User: The target is a putative RecA/RadA family phage recombinase from Chryseobacterium sp. 7, possibly one domain of it: MKNYIEKGEFLHTVLEDTVKGGDLVIKEDTIGVAVSDGNGIDLCAIAVEGVFELPKATGVALSQGKKAYFISADKTVTGVASGNTLIGYVWETADATNPVVRVKIG

The starting design is an antibody Fv: VH: QVQLKESGPGLVAPSQSLSITCTVSGFSRTLYVTNWVRQPPGKGLEWLGMIWYNDKKYYNSALKSRLSISKDNSKSQVFLKMNSLHTDDTARYYCARKDTSNSEYWGQGTTLTVSS VL: DIQMTQSPASLSASVGETVTITCRASGNTDKEVAWYQQKQGKSPQLLVYYADELEDGVPSRFSGSGSGTQYSLKINSLQPEDFGSYYCQHNGANSLTFGGGTKLEIK

Co-folded model of the target and the binder:
Amino acid sequence: MKNYIEKGEFLHTVLEDTVKGGDLVIKEDTIGVAVSDGNGIDLCAIAVEGVFELPKATGVALSQGKKAYFISADKTVTGVASGNTLIGYVWETADATNPVVRVKIG
Amino acid sequence: QVQLKESGPGLVAPSQSLSITCTVSGFSRTLYVTNWVRQPPGKGLEWLGMIWYNDKKYYNSALKSRLSISKDNSKSQVFLKMNSLHTDDTARYYCARKDTSNSEYWGQGTTLTVSS
Amino acid sequence: DIQMTQSPASLSASVGETVTITCRASGNTDKEVAWYQQKQGKSPQLLVYYADELEDGVPSRFSGSGSGTQYSLKINSLQPEDFGSYYCQHNGANSLTFGGGTKLEIK
Repeated sequence: MKNYIEKGEFLHTVLEDTVKGGDLVIKEDTIGVAVSDGNGIDLCAIAVEGVFELPKATGVALSQGKKAYFISADKTVTGVASGNTLIGYVWETADATNPVVRVKIG
Repeated sequence: QVQLKESGPGLVAPSQSLSITCTVSGFSRTLYVTNWVRQPPGKGLEWLGMIWYNDKKYYNSALKSRLSISKDNSKSQVFLKMNSLHTDDTARYYCARKDTSNSEYWGQGTTLTVSS
Repeated sequence: DIQMTQSPASLSASVGETVTITCRASGNTDKEVAWYQQKQGKSPQLLVYYADELEDGVPSRFSGSGSGTQYSLKINSLQPEDFGSYYCQHNGANSLTFGGGTKLEIK
């Protein structure tokens, strides 16, 4: 293949020092998870494919296979589309008491 | 693995206050919810309240006026306080934590006896 | 606000039998129901969440079902280690409520 470059599993970009490894990151329209802490200077990887364990909104049950949305203000995953960003799909059912949810990105 | 241990006063007089500490040890995640549950002798389970990693708190509505839950992340501890104790508050008190969709941990519980 | 009415309060059965425990909710719980086992002298252990999802490590002879206000826990081919108490739980947005419990005794 003469036009193949790479698998496209990682996007490299500068992340602010408020970003920690494991955080969900939105680069323009691209959804990813930070591989390492940002420092505002060096290129860091964000993983743009995979299943990630992310903070879930309190009191929300999310069933396997449903769309997962991100609440920017809370930095949590919800099932409510309005006002939120689609980030992927719920990988395993998380009931209302679960503090996390596994989400497939990419 | 993650382990939870409750510690408290054991015996308390009526009208006094209770303070129970849940200490978390072992590998633990930063995203969690901790529940407090009690069980009177020979009786069923009663939920008391919960505290989330982001400090959101919820209480059993029947007990809310007497309950306070707090945490100290630097010590890996969660605290239950209950005021105005009655003999009916005699029970085994558990803390339980969920930090993943397939992991829930319970302490062994600690017994509180409210007696004069 | 949601009350969970669990039945029966006690149950005797032989090893190898199939038993069913039920919970009725005072309002629609939208499958936000869990089932717990408590063996004598031990802490409760989660069996089923979201009405019918089996917790990892729980034997497949356990199953949950239900929707709306009616929920059940079924234990197929009862084993001696299944002796103990069982509780349903509604886990809502800002509160949790346990059912009254079912004591399962092995004949």

How does it sit?

Model: Every structure and binding outcome here is computed, not measured. Numbering runs sequentially along each chain, not by an antibody scheme.

The Fv centres on the target's T93 to P99 loop. Heavy-chain W52 lies against target T58, T97, N98 and P99, while heavy-chain K98 pairs with target D95. To one side, heavy-chain R29 and L31 reach target E53, P55 and V100. To the other, light-chain Y49, Y50 and E53 gather around target T93. This design is our first baseline.

User: The first trial is heavy-chain Y53I, in CDR-H2, where the tyrosine rests on target P99. What is the expected binding relative to the baseline?

Model: Likely much impaired, with no reliable pose. Aromatic rings stack well on proline, and a branched isoleucine probably cannot supply that flat face.

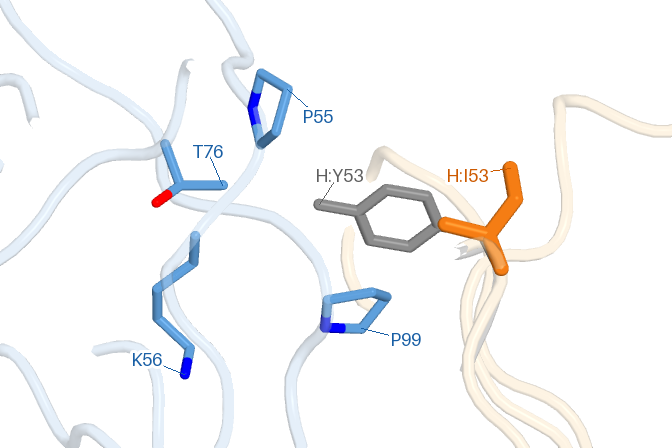
Heavy-chain Y53I, overlaid on the baseline pose near target P55 and P99, with the old side chain gray, the new orange and target residues blue. Here and below, any dashes link polar atoms that lie close in one sampled model; some don't hold up in repeat predictions, and the text doesn't count them.

User: Next is heavy-chain L31S+K98S with light-chain E32L+A93Y. In that order, the old residues cover target P55 and V100, engage D95 and T97 to P99, graze A61 and A96, and touch G59. Is the variant predicted to lose affinity?

Model: Yes, heavily, and its placement becomes uncertain. The serines give up a hydrophobic contact and a salt bridge, plausible costs, though no substitution is isolated.

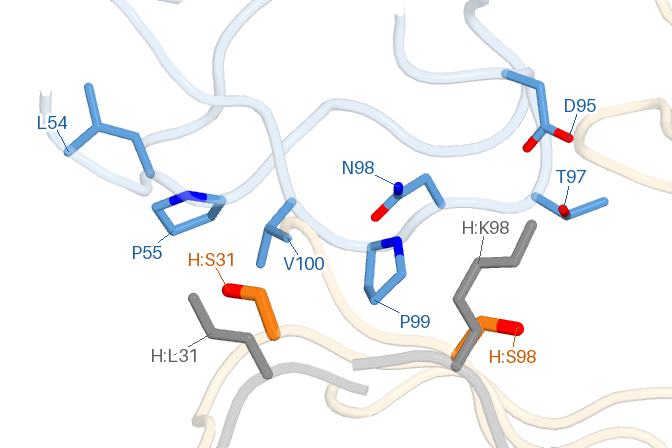
Heavy-chain K98S+L31S, overlaid on the baseline pose near target P55, D95 and V100.

User: Consider heavy-chain N102I with light-chain Y50A+N91T+L96F. Heavy-chain N102 skims target R102. Light-chain Y50 covers target A61, S63 and T93, while light-chain N91 presses on target T97 and L96 brushes it. Is this likely to strengthen binding?

Model: No, it probably weakens it. Light-chain T91 and F96 both meet target T97, and heavy-chain K56 gains target T58. But light-chain A50 hardly reaches the target, and light-chain Y49 leaves target T93. Thinner aromatic cover may be the cost.

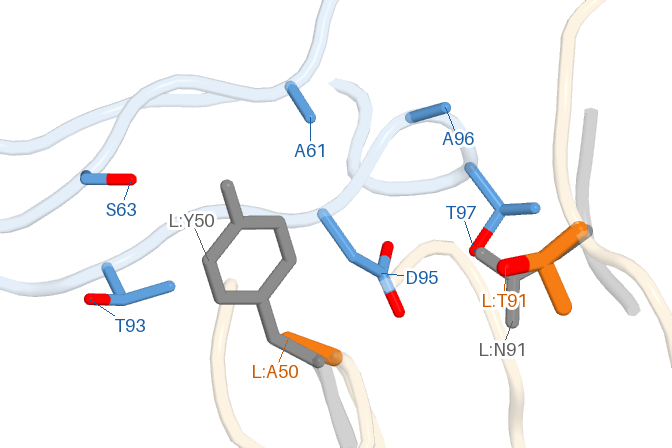
Light-chain Y50A+N91T near target A61, S63, T93 and T97.

User: Take heavy-chain K98V alone. This CDR-H3 lysine salt-bridges target D95, hydrogen-bonds to T97 and lies along N98 and P99. Is predicted binding stronger or weaker?

Model: Far weaker, with no dependable pose. Valine has neither the reach nor the charge, suggesting that this acidic spot needs a long, positive partner.

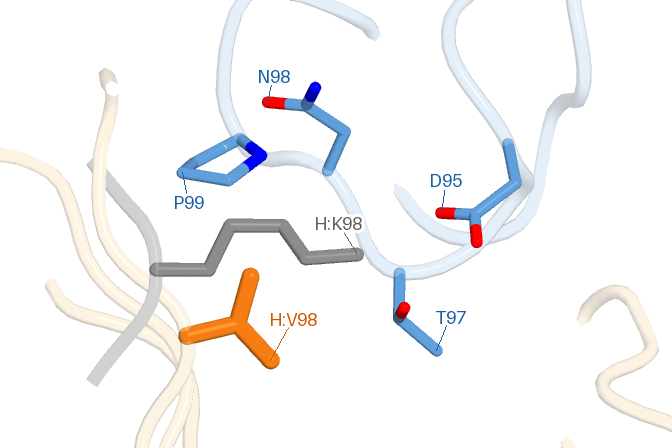
Heavy-chain K98V near target D95, T97, N98 and P99.

User: Now heavy-chain Y32L+Y53F+D99Y+T100L. Y53 rests on target P99, which Y32 and D99 only graze. Heavy-chain T100 touches target E53 and makes a backbone hydrogen bond with target N98. What is the expected outcome?

Model: Binding is likely much impaired, and no convincing complex emerges. Larger, greasier CDR-H3 residues may suit the polar surroundings poorly, but the blame cannot be assigned.

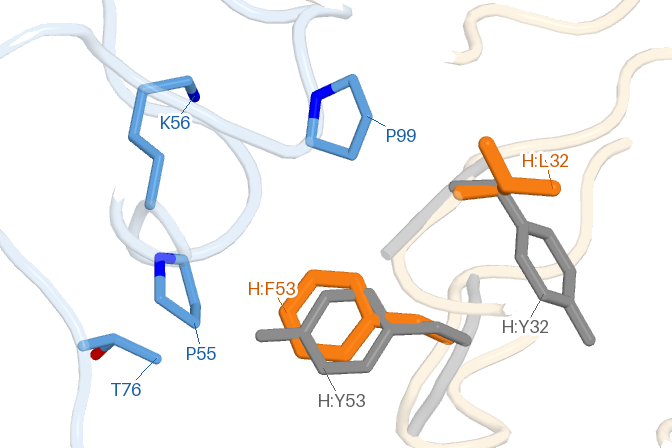
Heavy-chain Y53F+Y32L near target P55, T76 and P99.

User: Then comes heavy-chain R29L+L31I+D99W with light-chain Y50F. In order, these replace a salt bridge to target E53, packing on P55 and V100, glancing contacts around P99, and cover over A61, S63 and T93. Does predicted affinity fall?

Model: Yes, sharply, leaving the pose unresolved. Two charges disappear and a bulky ring enters CDR-H3, and any of these changes could matter.

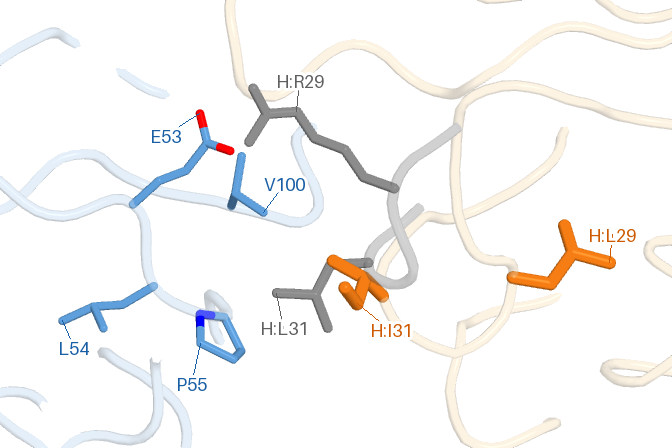
Heavy-chain L31I+R29L, overlaid on the baseline pose near target E53, P55 and V100.

User: Is heavy-chain Y53W, replacing the tyrosine on target P99, likely to strengthen binding?

Model: No, it is probably neutral, so the baseline stays. The tryptophan settles on target P55 instead, while heavy-chain K56 gains target T58 and light-chain Y49 gains target D95. Given the isoleucine result, a broad ring against either proline seems to serve.

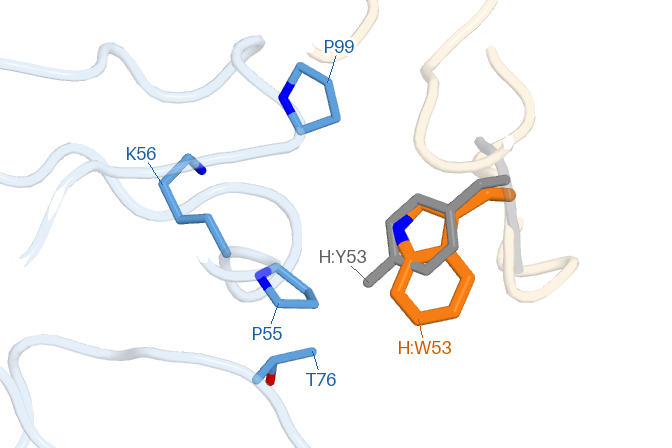
Heavy-chain Y53W near target P55 and P99.

User: Light-chain Y49K changes a framework tyrosine lying against target T93. Stronger or weaker in the predictions?

Model: Much weaker, without a settled pose. Despite the nearby target D95, a flexible lysine apparently cannot replace the ring's packing. Framework residues can belong to the binding surface too.

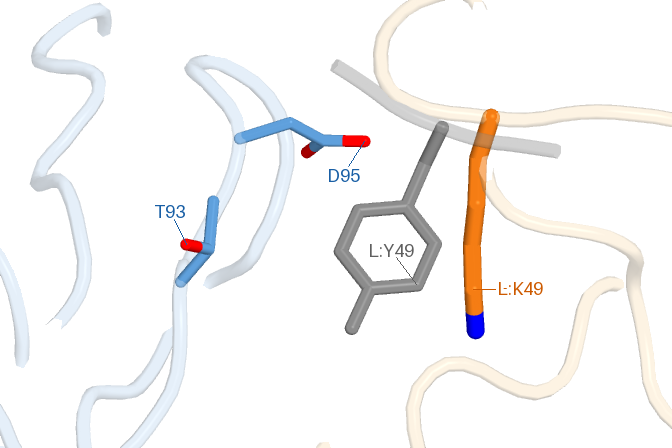
Light-chain Y49K near target T93 and D95.

User: Give the expected outcome for heavy-chain R29L+L31H+Y53H with light-chain A93V. The old residues meet, in order, target E53, the P55 and V100 pair, P99, and G59.

Model: Binding is likely far poorer, with no trustworthy placement. Histidines may be too polar for the proline-rich patch, or valine too bulky beside target G59, but this trial cannot separate the causes.

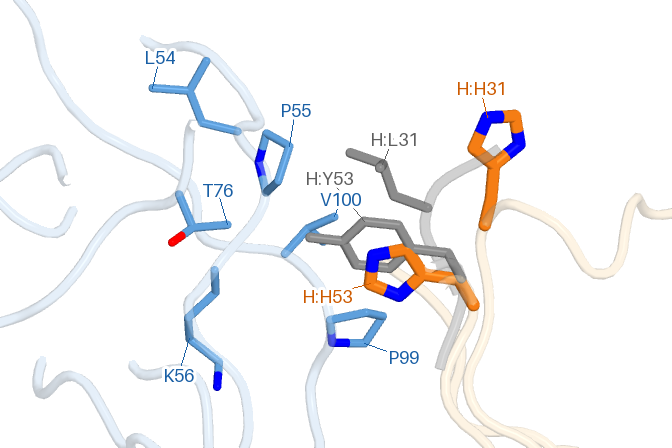
Heavy-chain L31H+Y53H near target P55, P99 and V100.

User: Heavy-chain S101W replaces a CDR-H3 serine that hydrogen-bonds to target E92. Is affinity predicted to drop?

Model: No, it is about preserved, and the baseline stands. The tryptophan only brushes target E53 and R102. Heavy-chain R29 loses its salt bridge and light-chain Y49 loses target T93, but heavy-chain K56, T100 and N102 gain target T58, V100 and N98, respectively. These shifts may cancel out.

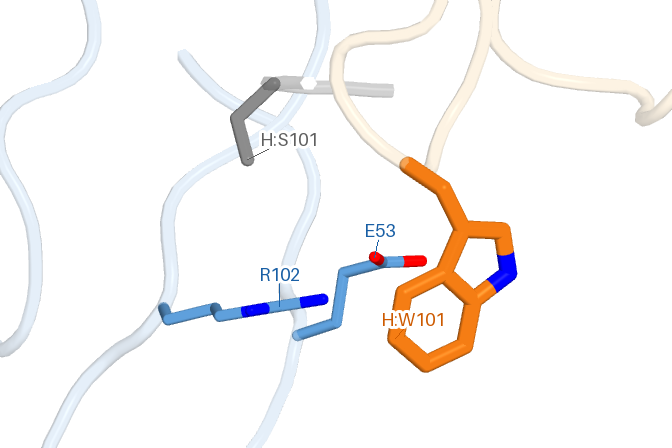
Heavy-chain S101W near target E53 and R102, with the old binder overlaid on the new pose.

User: In CDR-H1, heavy-chain V33 sits against target P99. Is V33W likely to strengthen binding?

Model: No, it probably weakens it greatly, and no firm pose remains. There may be too little room for tryptophan so close to the target's central loop.

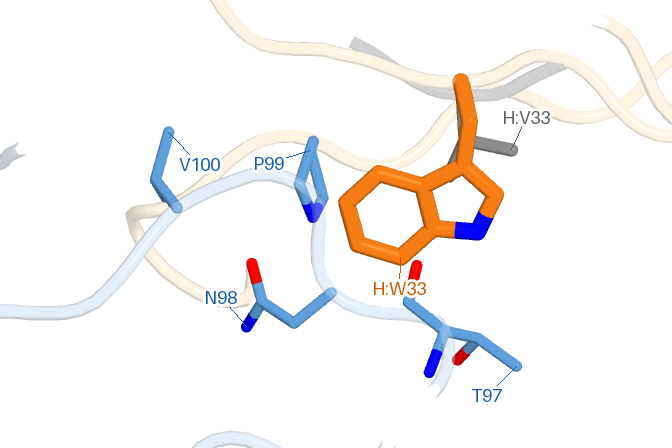
Heavy-chain V33W, overlaid on the baseline pose near target T97 to V100.

User: Next is heavy-chain N102A with light-chain Y50N+N91R+A93V. In order, the old residues graze target R102, cover A61, S63 and T93, meet T97, and touch G59. Stronger or weaker, as modelled?

Model: Far weaker, with the placement in doubt. Losing the light-chain Y50 ring again is one candidate cause, and arginine crowding target T97 is another.

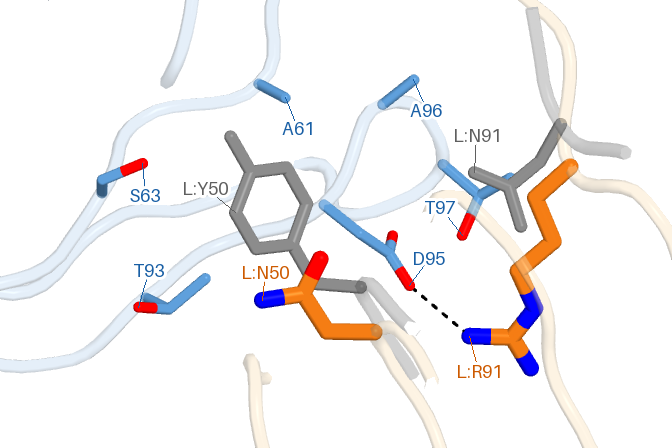
Light-chain N91R+Y50N near target S63, T93, D95 and T97.

User: Heavy-chain T34V changes a CDR-H1 residue with no lasting target contact. What is expected of binding?

Model: It is likely improved, and this becomes the baseline. The valine stays off the target too. Heavy-chain T100 gains target V100, while heavy-chain R29 loses its salt bridge and heavy-chain K98 its hydrogen bond to target T97. The contacts do not explain the gain; perhaps valine supports the loop better from within.

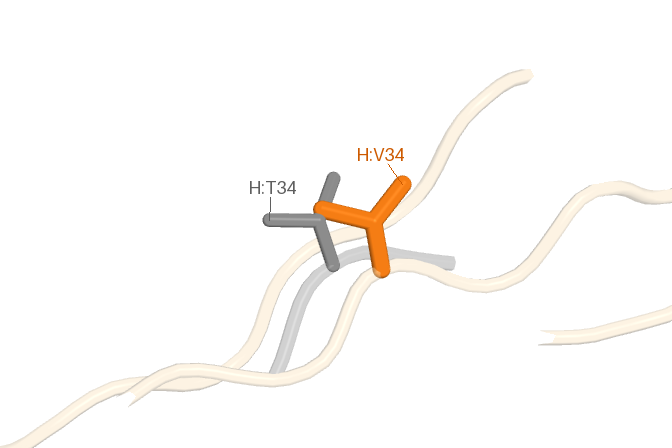
Heavy-chain T34V, with no target residue close enough to draw.

User: In this baseline, heavy-chain R29 has no persistent target contact. Does R29L lose predicted affinity?

Model: Yes, a great deal, and the pose becomes unreliable. Direct contacts offer no explanation. The arginine may shape CDR-H1 or provide longer-range attraction to target E53.

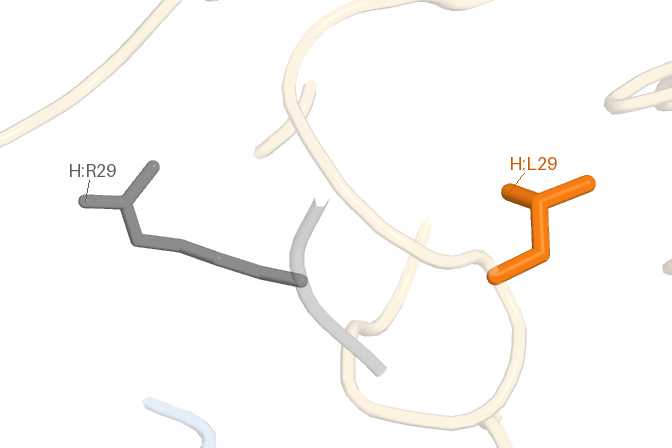
Heavy-chain R29L, overlaid on the baseline pose, with no target residue close enough to draw.

User: Heavy-chain V33 now just grazes target T97 and P99. Is V33Y likely to strengthen binding?

Model: No, it probably weakens it severely, with no credible pose. Together with tryptophan, this suggests that large rings do not fit here.

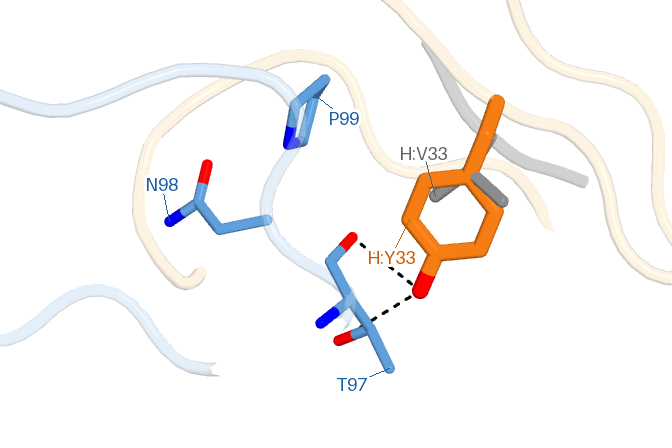
Heavy-chain V33Y near target T97, N98 and P99.

User: Heavy-chain L31Y replaces the CDR-H1 leucine on target P55 and V100. Is computed binding stronger or weaker?

Model: Stronger, so it joins T34V in the baseline. Tyrosine keeps both contacts, probably covering this nonpolar patch more fully. Hydrogen bonds also appear from heavy-chain N102 to target E92, from light-chain E32 to the backbone of target A96, and from light-chain Y50 to target S63, replacing its packing there.

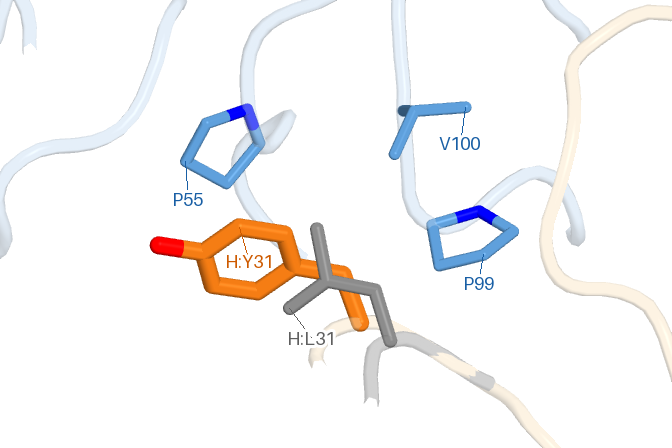
Heavy-chain L31Y near target P55, P99 and V100.

User: Now heavy-chain V33L+Y58F+S103A with light-chain E32D. Heavy-chain V33 presses on target P99, heavy-chain Y58 skims target T58, and heavy-chain S103 has no regular contact. Light-chain E32 bonds to the target A96 backbone. What is the expected outcome?

Model: Binding is likely improved, and all four carry into the baseline. Heavy-chain L33 lies against target T97, while heavy-chain F58 and A103 make no stable contact. Light-chain D32 only brushes target A61 and A96. Heavy-chain S101 gains a hydrogen bond to target R102, and light-chain L96 leaves target T97. Leucine may fit where rings could not, but no substitution earns the credit alone.

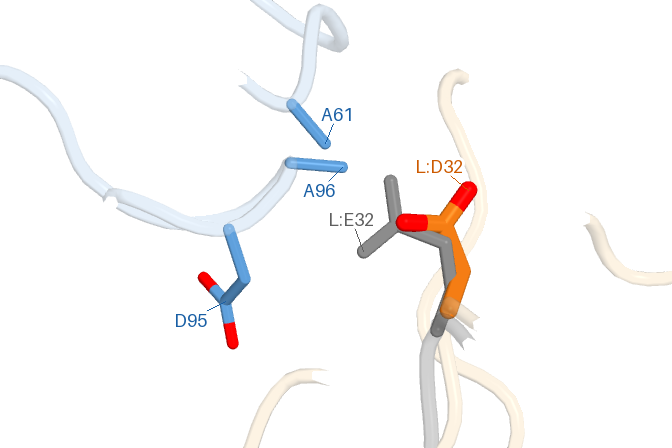
Light-chain E32D near target A61, D95 and A96.

User: Heavy-chain S101P replaces the serine now bonded to target R102. Is affinity predicted to fall?

Model: Yes, so the baseline stays. Proline lies against target E53, V100 and R102, with a backbone hydrogen bond to N98, so added contacts are no guarantee. Since tryptophan was tolerated earlier, backbone rigidity may matter more than the lost hydroxyl.

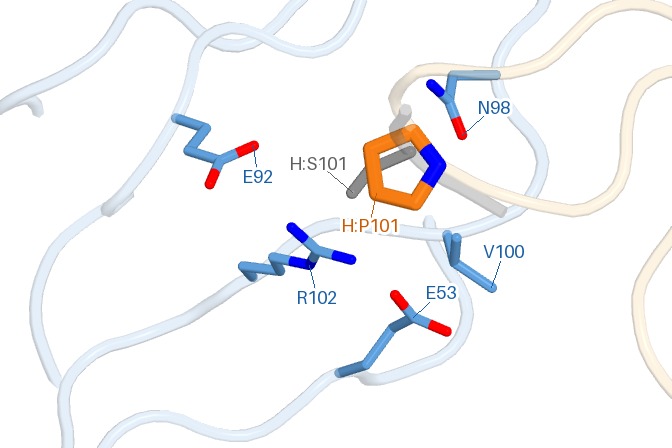
Heavy-chain S101P near target E53, N98, V100 and R102.

User: Which design is best overall?

Model: The one with heavy-chain L31Y+V33L+T34V+Y58F+S103A and light-chain E32D. It is predicted to bind far better than the start, with a confidently modelled interface.

Its sequence is: VH: QVQLKESGPGLVAPSQSLSITCTVSGFSRTYYLVNWVRQPPGKGLEWLGMIWYNDKKFYNSALKSRLSISKDNSKSQVFLKMNSLHTDDTARYYCARKDTSNAEYWGQGTTLTVSS VL: DIQMTQSPASLSASVGETVTITCRASGNTDKDVAWYQQKQGKSPQLLVYYADELEDGVPSRFSGSGSGTQYSLKINSLQPEDFGSYYCQHNGANSLTFGGGTKLEIK

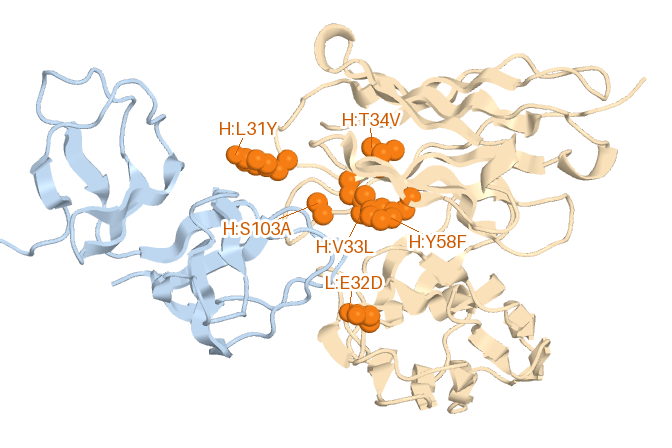
The final complex, with the target pale blue, the binder pale orange and side chains that differ from the start as orange spheres.

User: What does this target want from a binder?

Model: The predictions favor a firm hold on its central loop. That means heavy-chain K98, long and positive, at target D95, and heavy-chain W52, never varied here, across target T58 and T97 to P99. Around these they favor aromatic faces: heavy-chain Y31 on target P55 and V100, tyrosine or tryptophan at heavy-chain 53, and light-chain Y49 and Y50 around target T93.

Heavy-chain 33 suits a modest aliphatic side chain, with valine beside it at 34. Polar residues complete the modelled interface. Heavy-chain R29 again pairs with target E53, and heavy-chain K56, T100 and S101 hydrogen-bond to target T58, E53 and R102, respectively. Light-chain E53 and N91 bond to target T93 and D95.

The predictions argue against large rings at heavy-chain 33, isoleucine at 53, proline at 101, and trading away the charge at 29 or 98. They also favor keeping the ring at light-chain 49, even though it lies outside the CDRs.